# A minibinder against a DUF86 domain-containing protein

## The starting interface

The starting design is a 68-residue, three-helix minibinder against a DUF86 domain-containing protein from Pseudomonadota.

Starting design: MSEVEKLIKKLSRISPEIGKSVLKIIKKEKLSEEDAIILIVLAQGANTPLIREEKKEEIKNLWDKIEK

Target: MDEFPGDHAEQVKEIYARFGLAIYQAQCLEHGLVNALVMLDLIPNERHKVKSRAQWEGLVDYFMDSKFELTLGKLIKSLSAVAAVPDNLAQDLASALKLRNYLAHHYFRERSEMFVSATGRRKMFDELIEWCDQLSKADDELSFVVAPAAAAAGLTPELQEKLFKELLERAQNSS

Predicted starting complex, target first:
């Protein structure tokens, strides 16, 4: 349970921070979807046709640049076209899309009356925390579905954890 | 693991260089949790091209692992 400040200015700052965090989580999900398409479409369908590293690099650039230009909705549709998406992930991705669109296009306009009172700001804070968790959960579910293919390609959870631990140690030593 | 560390971990999976830079700033400046979150959010948004290039490079480097 996250602490909500009593000061008006800090309440406003916390809401902006949590709104930004929700958008951040949606962006992480977009990167996760591009990664999923690499692991579940590009590699299994194209890697065996490639004869050199130079050819591979060109194919990766072509594929990934095209996927980075897609909207979140188009990324989700692309995933469903190339993989059997479990029902829970499909539902959570659809919800994440609606949520991202609401946050990006409507949120502050439709919350303007809530935003002017401490009670309303507390409600916004609580819902933004819930929505951040919802978006993060969708990303985690996606990662779980992709994990076997990612591991087969050499991207193991162990390696990723090792690299993160090294980053934390380096940052600690440099301070 | 703190919320900030979890967020940095997620950012670092996308871009190790941006994750490292942001973590250094947070530690050096002793940022509050709220300020650290704001920095993480801004760093991701401002560095999208670099993040995309680093992810592509990660996939390119799987050449040796997949070929074997």
């Amino acid at each position: 349970m996250d602490e909500f400040p009593g000061d008006h200015a800090e309440q406003v700052k916390e809401i902006y921070a949590r709104f930004g965090l929700a958008i951040y989580q949606a962006q992480c999900l977009e990167h996760g979807l591009v990664n999923a398409l690499v692991m579940l479409d590009l590699i299994p369908n194209e890697r065996h046709k490639v004869k050199s590293r130079a050819q591979w690099e060109g194919l990766v650039d072509y594929f990934m640049d095209s996927k980075f230009e897609l909207t979140l909705g188009k990324l989700i549709k692309s995933l469903s076209a190339v993989a059997a998406v479990p029902d829970n992930l499909a539902q959570d991705l659809a919800s994440a899309l609606k949520l991202r669109n609401y946050l990006a296009h409507h949120y502050f306009r439709e919350r303007s009356e809530m935003f002017v009172s401490a009670t309303g700001r507390r409600k916004m804070f609580d819902e933004l925390i819930e929505w951040c968790d919802q978006l993060s959960k969708a990303d985690d579910e996606l990662s779980f579905v992709v994990a076997p293919a990612a591991a087969a390609a050499g991207l193991t959870p162990e390696l990723q954890e090792k690299l993160f631990k090294e980053l934390l140690e380096r940052a600690q030593n440099s301070s | 693991m703190s919320e900030v560390e979890k967020l940095i971990k997620k950012l670092s999976r996308i871009s190790p260089e941006i994750g490292k830079s942001v973590l250094k700033i947070i530690k050096k400046e002793k940022l509050s949790e709220e300020d650290a979150i704001i920095l993480i959010v801004l760093a991701q948004g401002a560095n999208t091209p670099l993040i995309r290039e680093e992810k592509k490079e990660e996939i390119k480097n799987l050449w040796d692992k997949i070929e074997k």

All structures and binding changes here come from computational predictions for each variant, not from measurement. Residues are the binder's unless marked as the target's.

Helix 1 lays L7 against target L21 and Y24, while K9 and K10 pair with target E161 and D139. Helix 2 rests on the target's C-terminal helix. The long helix 3 runs past target Y24, M64 and F68 to target W56, with K56 and K60 bridging to acidic side chains along the way.

Each step modifies the baseline, meaning the best design so far.

## Helix 3 and the target's terminal regions

Step 1. Predicted binding after K24→E and I59→W is stronger. W59 keeps the isoleucine's contacts with target V38, V60 and M64, adds target M39, I43 and A153, and hydrogen-bonds to target N35. The indole probably fills this hydrophobic hollow better, though it is not tested apart from E24, which makes no lasting contact here. Both replacements enter the baseline.

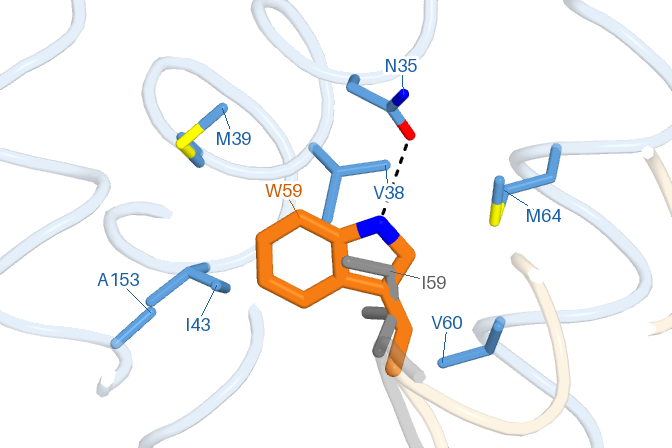
I59→W among target N35, V38, M39, I43, V60 and M64, with the old side chain gray, the new one orange and target residues blue. Each close-up shows one of several predicted models, with close polar atoms joined by dashes; the text goes by what most predictions agree on, which may be fewer bonds.

Step 2. The computed effect of K27→F and K55→M on binding is strongly favorable. Where K27 only grazes the surface, F27 lies against target L168, A171 and Q172. M55 keeps target M64 and exchanges target N35 for target H31 and F68. Both patches seem to prefer nonpolar partners to lysine, and both replacements carry forward.

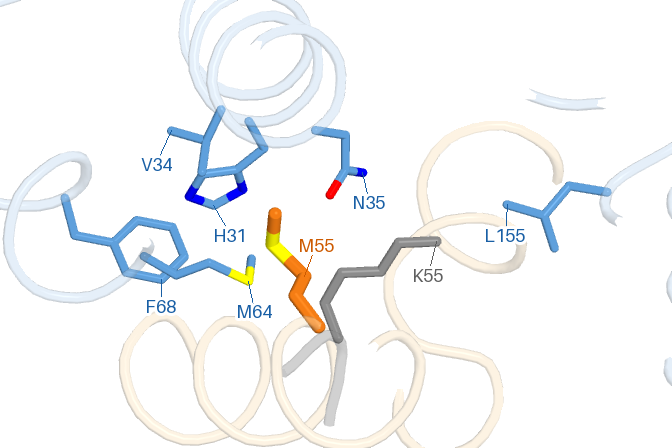
K55→M beside target H31, N35, M64 and F68.

Step 3. With E34→S, R52→I and I66→S included, the binder is expected to fall far short of the baseline. S66 gives up packing against target I43, R47, W56 and A153, I52 loses the arginine's hydrogen bond to target H31, and S34 hardly reaches target K13. Any of these losses could contribute.

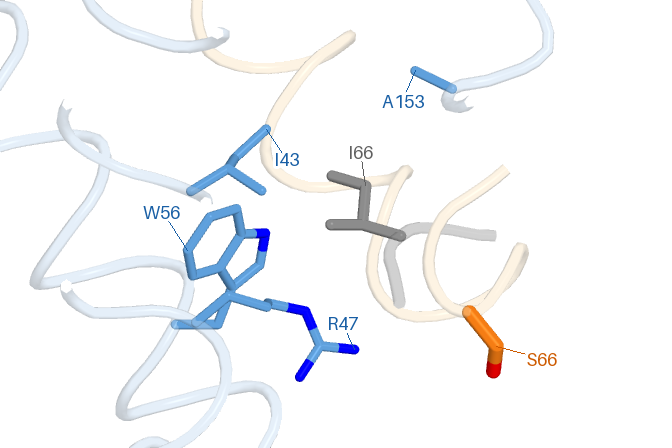
I66→S beside target I43, R47, W56 and A153.

Step 4. Against the baseline, the E3→G, E24→R variant loses on predicted affinity. Glycine removes the salt bridge to target R18 and may loosen helix 1. R24 still meets target A171 but leaves target S174, and it brings positive charge to the helix carrying target R170.

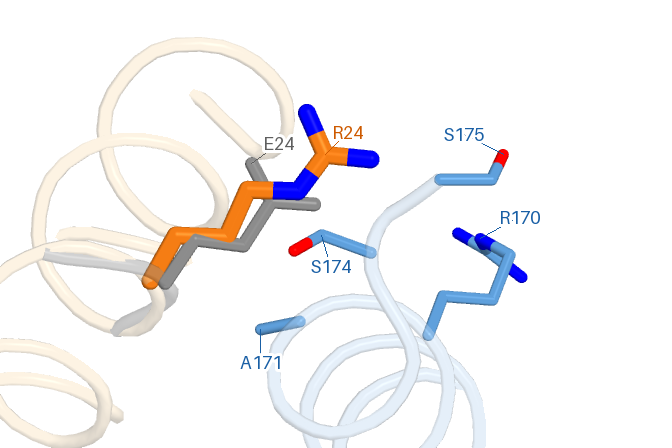
E24→R near target R170, A171 and S174.

Step 5. Set against the baseline, the K9→D, F27→E variant shows far inferior modelled binding. It cannot be placed reliably, so its contacts are unknown. Plausibly, D9 repels target E161, the lysine's former partner, and E27 suits the nonpolar patch at target L168 and A171 poorly.

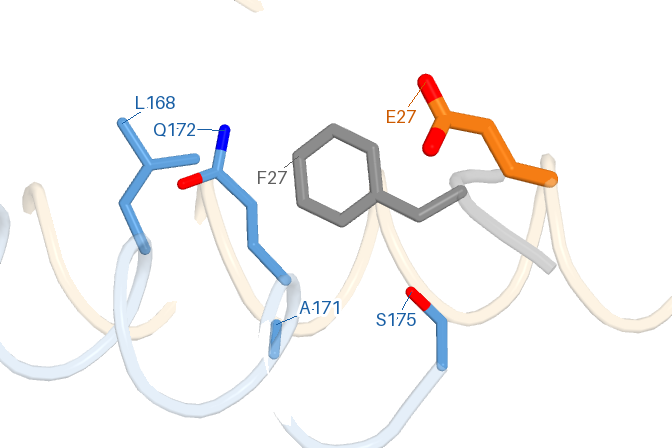
F27→E, laid onto the earlier design's pose, near target L168, A171 and Q172.

Step 6. Consider F27→W, V41→S and K60→D: predicted affinity is sharply lowered. Again no dependable pose emerges. In the baseline, V41 nestles against target G20, L21 and Y24, and K60 pairs with target D61. A polar serine and a reversed charge could spoil those contacts, and W27 may be too bulky.

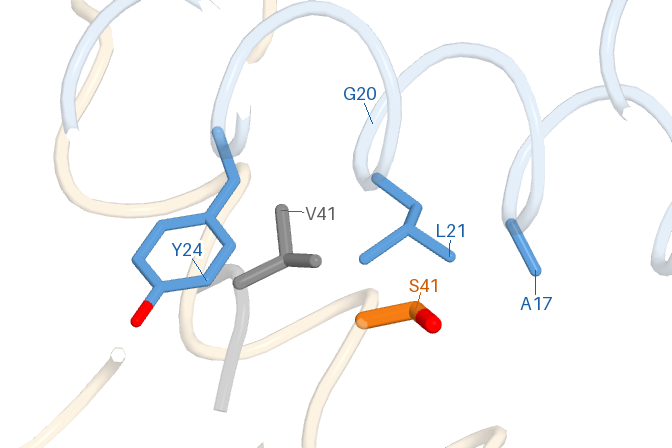
V41→S with target A17, G20, L21 and Y24.

## Around target Y24, D65 and F164

Step 7. Modelled binding after E34→W, Q44→L and K56→Y is much weaker. Y56 hydrogen-bonds to target D65 but forfeits the salt bridges to target D61 and D65, a likely cost. L44 keeps the glutamine's neighbors, and W34 finds new packing at target M1, A17 and R18 without rescuing the variant.

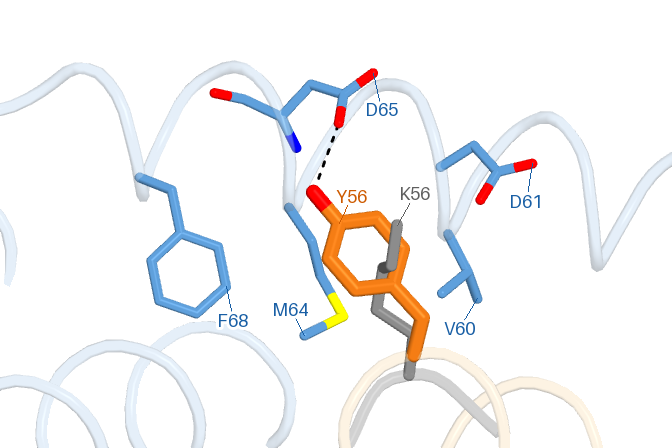
K56→Y beside target D61, M64, D65 and F68.

Step 8. The predicted effect of I8→A and K65→M on binding is about neutral. A8 nearly lets go of target F164, and M65 loses the lysine's faint touch on target A152 and A153. Neither contact appears essential, and the baseline stands.

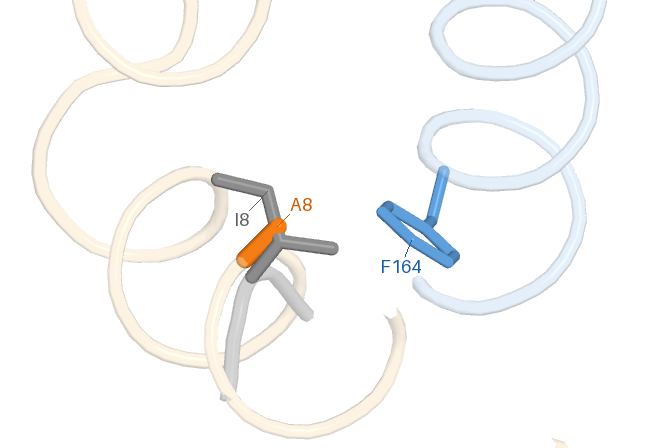
I8→A next to target F164.

Step 9. With E34→S and Q44→F included, the binder is expected to track the baseline closely. S34 hydrogen-bonds to target E14, replacing a pairing of like charges, and F44 reaches target H31 as well as target Y24 and Q27. Neither is kept. Serine's tolerance here suggests that step 3 suffers mainly at position 52 or 66.

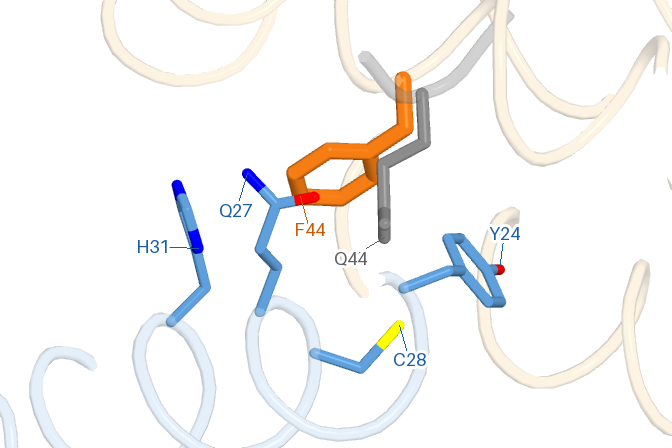
Q44→F beside target Y24, Q27 and H31.

Step 10. Against the baseline, the L11→F, Q44→M, K65→I variant wins on predicted affinity. F11 retains the backbone hydrogen bond to target Y24 and now also packs against it. M44 covers target Y24 and Q27 with a less polar side chain, and I65 settles on target G154. Added nonpolar contact may explain the shared gain, and all three join the baseline.

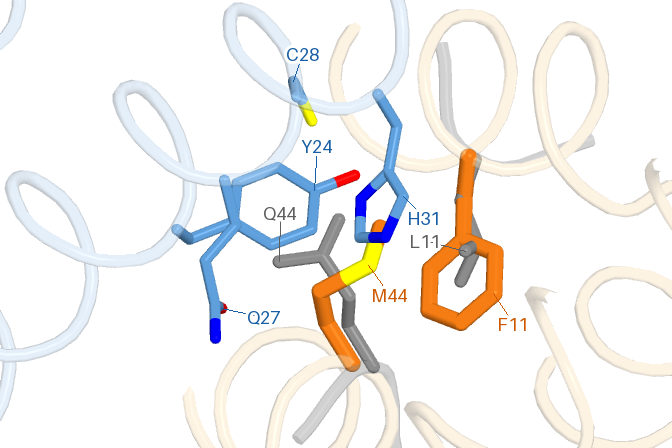
Q44→M and L11→F around target Y24, Q27, C28 and H31.

## Around target H31, R47 and W56

Step 11. Compared with the new baseline, the K9→F, T48→E, E67→F variant has inferior computed binding. E48 gains a hydrogen bond to target H31, and F67 trades a backbone hydrogen bond for packing on target R47, V50 and W56. F9 stays on target F164 but loses the salt bridge to target E161, which may outweigh those gains.

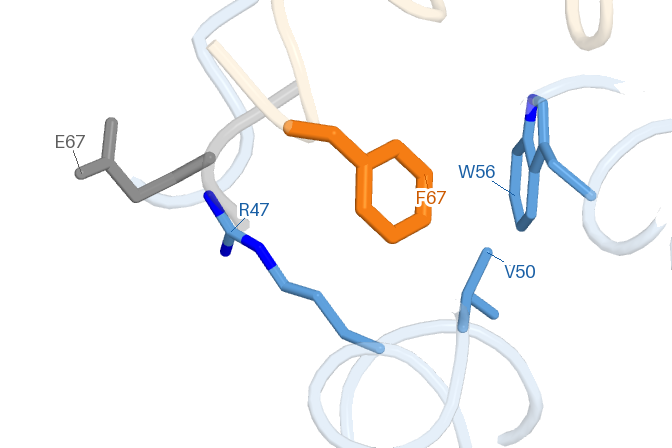
E67→F near target R47, V50 and W56, with the old binder laid onto the new pose.

Step 12. Consider I14→L and W63→F: predicted affinity is essentially unmoved. L14 keeps target H31 but leaves target C28. F63 holds target S52, R53 and W56 while swapping target V50 for target R47, so a smaller ring seems adequate. Neither replacement is adopted.

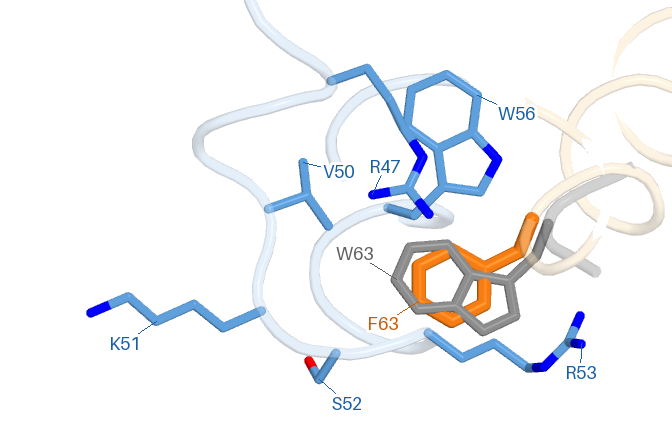
W63→F among target R47, V50, S52, R53 and W56.

Step 13. Computed binding after K20→L, T48→E and E67→F is about the same. L20 removes a like charge beside target R170 and adds contact with target A171. E48 hydrogen-bonds to target Q27 and H31, and F67 sits as in step 11. This points to K9→F as that step's liability, unless L20 compensates here. The baseline is unchanged.

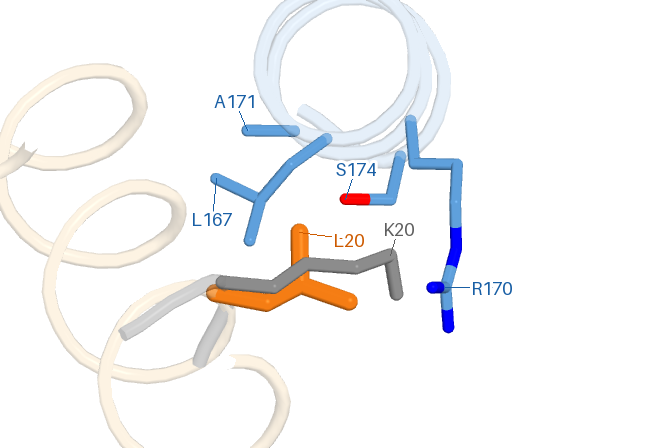
K20→L beside target L167, R170 and A171.

Step 14. The modelled effect of S12→M, M44→L and R52→I on binding is strongly detrimental. M12 leans on target L167 and L44 keeps the methionine's partners, while I52 again drops the hydrogen bond to target H31. That bond is one candidate cause. Leucine's branched shape is another, since L44 also appears in step 7.

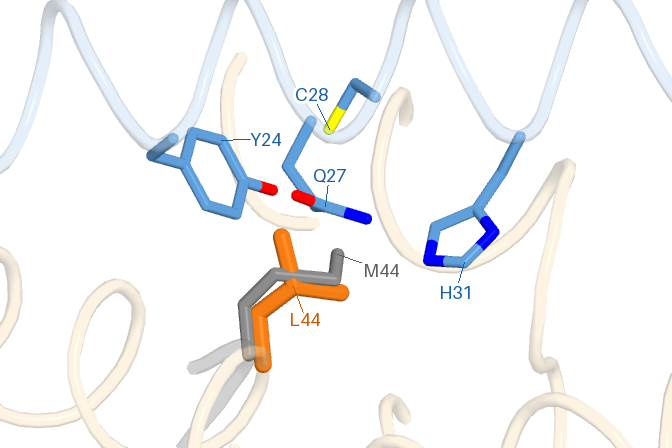
M44→L beside target Y24, Q27 and H31.

Step 15. With W63→F and E67→F included, the binder is predicted to stay level with the baseline. F63 releases target V50, which F67 covers along with target R47 and W56. Packing at this end seems merely redistributed, and the pair is not retained.

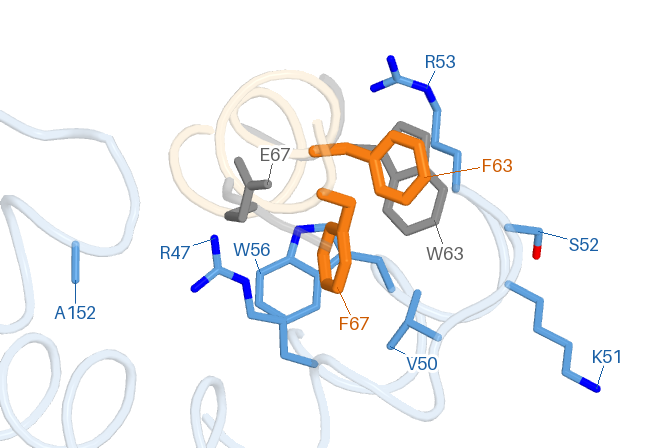
W63→F and E67→F around target R47, V50, R53 and W56.

## Around target M64 and F68

Step 16. Against the baseline, the M55→F, K56→R, I66→T variant loses heavily on predicted affinity. Its placement is too uncertain to read contacts from. A rigid ring may not fit where flexible M55 lies among target H31, V34, M64 and F68, and threonine offers less nonpolar surface to target I43 and W56.

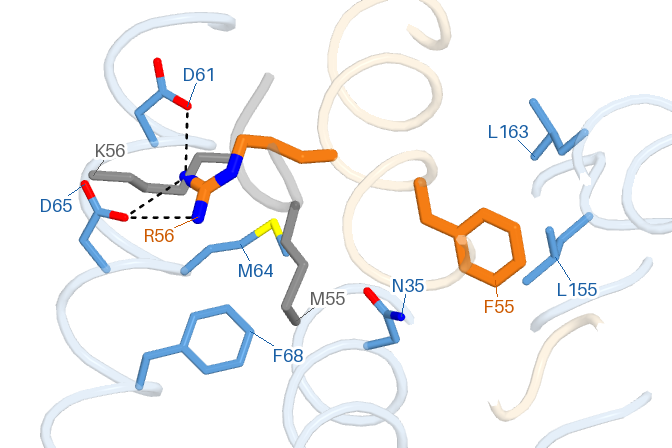
K56→R and M55→F with target N35, D61, M64, D65 and F68.

Step 17. Set against the baseline, the L7→I, K56→R variant is nearly indistinguishable in modelled binding. I7 reproduces the contacts with target L21 and Y24. R56 keeps the salt bridge to target D65, though not to target D61. Neither is kept, but the result shifts suspicion in step 16 toward positions 55 and 66.

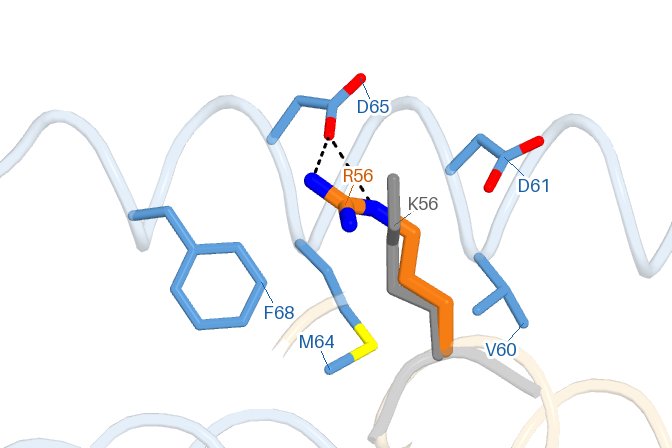
K56→R beside target D61, M64, D65 and F68.

Step 18. Consider R13→M, R52→P and K68→L: expected affinity is greatly lowered. Position 13 remains marginal to the interface, and L68 gains contact with target I43. P52 still meets target F68, but it loses the hydrogen bond to target H31 and probably strains helix 3.

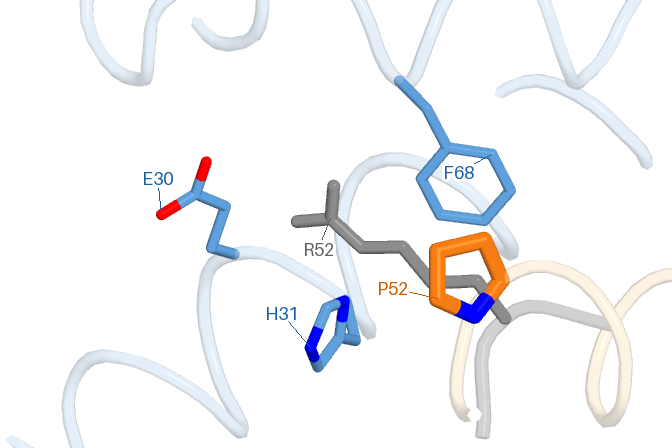
R52→P near target E30, H31 and F68.

## The whole interface

The best design is the step 10 variant, carrying L11→F, K24→E, K27→F, Q44→M, K55→M, I59→W and K65→I. Its interface is confidently modelled, and its predicted binding is far better than the start's.

Final design: MSEVEKLIKKFSRISPEIGKSVLEIIFKEKLSEEDAIILIVLAMGANTPLIREEMKEEWKNLWDIIEK

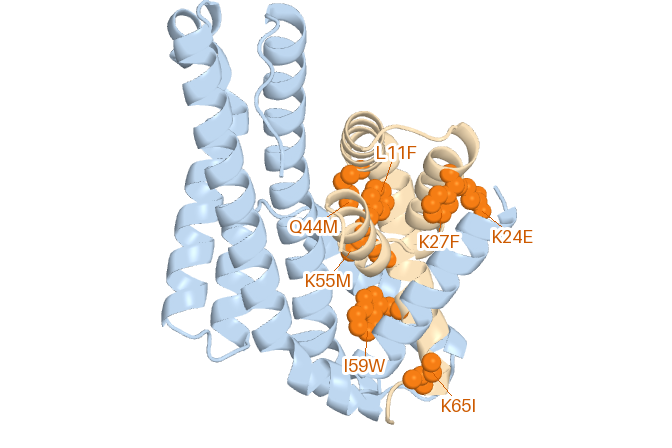
The final complex, with the target pale blue, the binder pale orange and side chains that differ from the start as orange spheres.

The predictions favor substantial nonpolar side chains at several sites: W59 in the hollow by target V38 and M39, M55 against target M64 and F68, F27 on the target's C-terminal helix, and F11 and M44 around target Y24. They also favor keeping V41 and I66. Because every step combines replacements, each position's share is an inference.

Around this packing, the favored designs keep K9 opposite target E161, E3 opposite target R18, and R52 bonded to target H31. Target D61 and D65 appear to want positive partners, namely K60 and either lysine or arginine at 56. Position 63 accepts tryptophan or phenylalanine.

The predictions argue against removing or reversing those charges, putting small polar residues at 41 or 66, and placing an acid at 27. Isoleucine or proline at 52, leucine at 44 and phenylalanine at 55 appear only in variants with much weaker predicted binding, and are best avoided.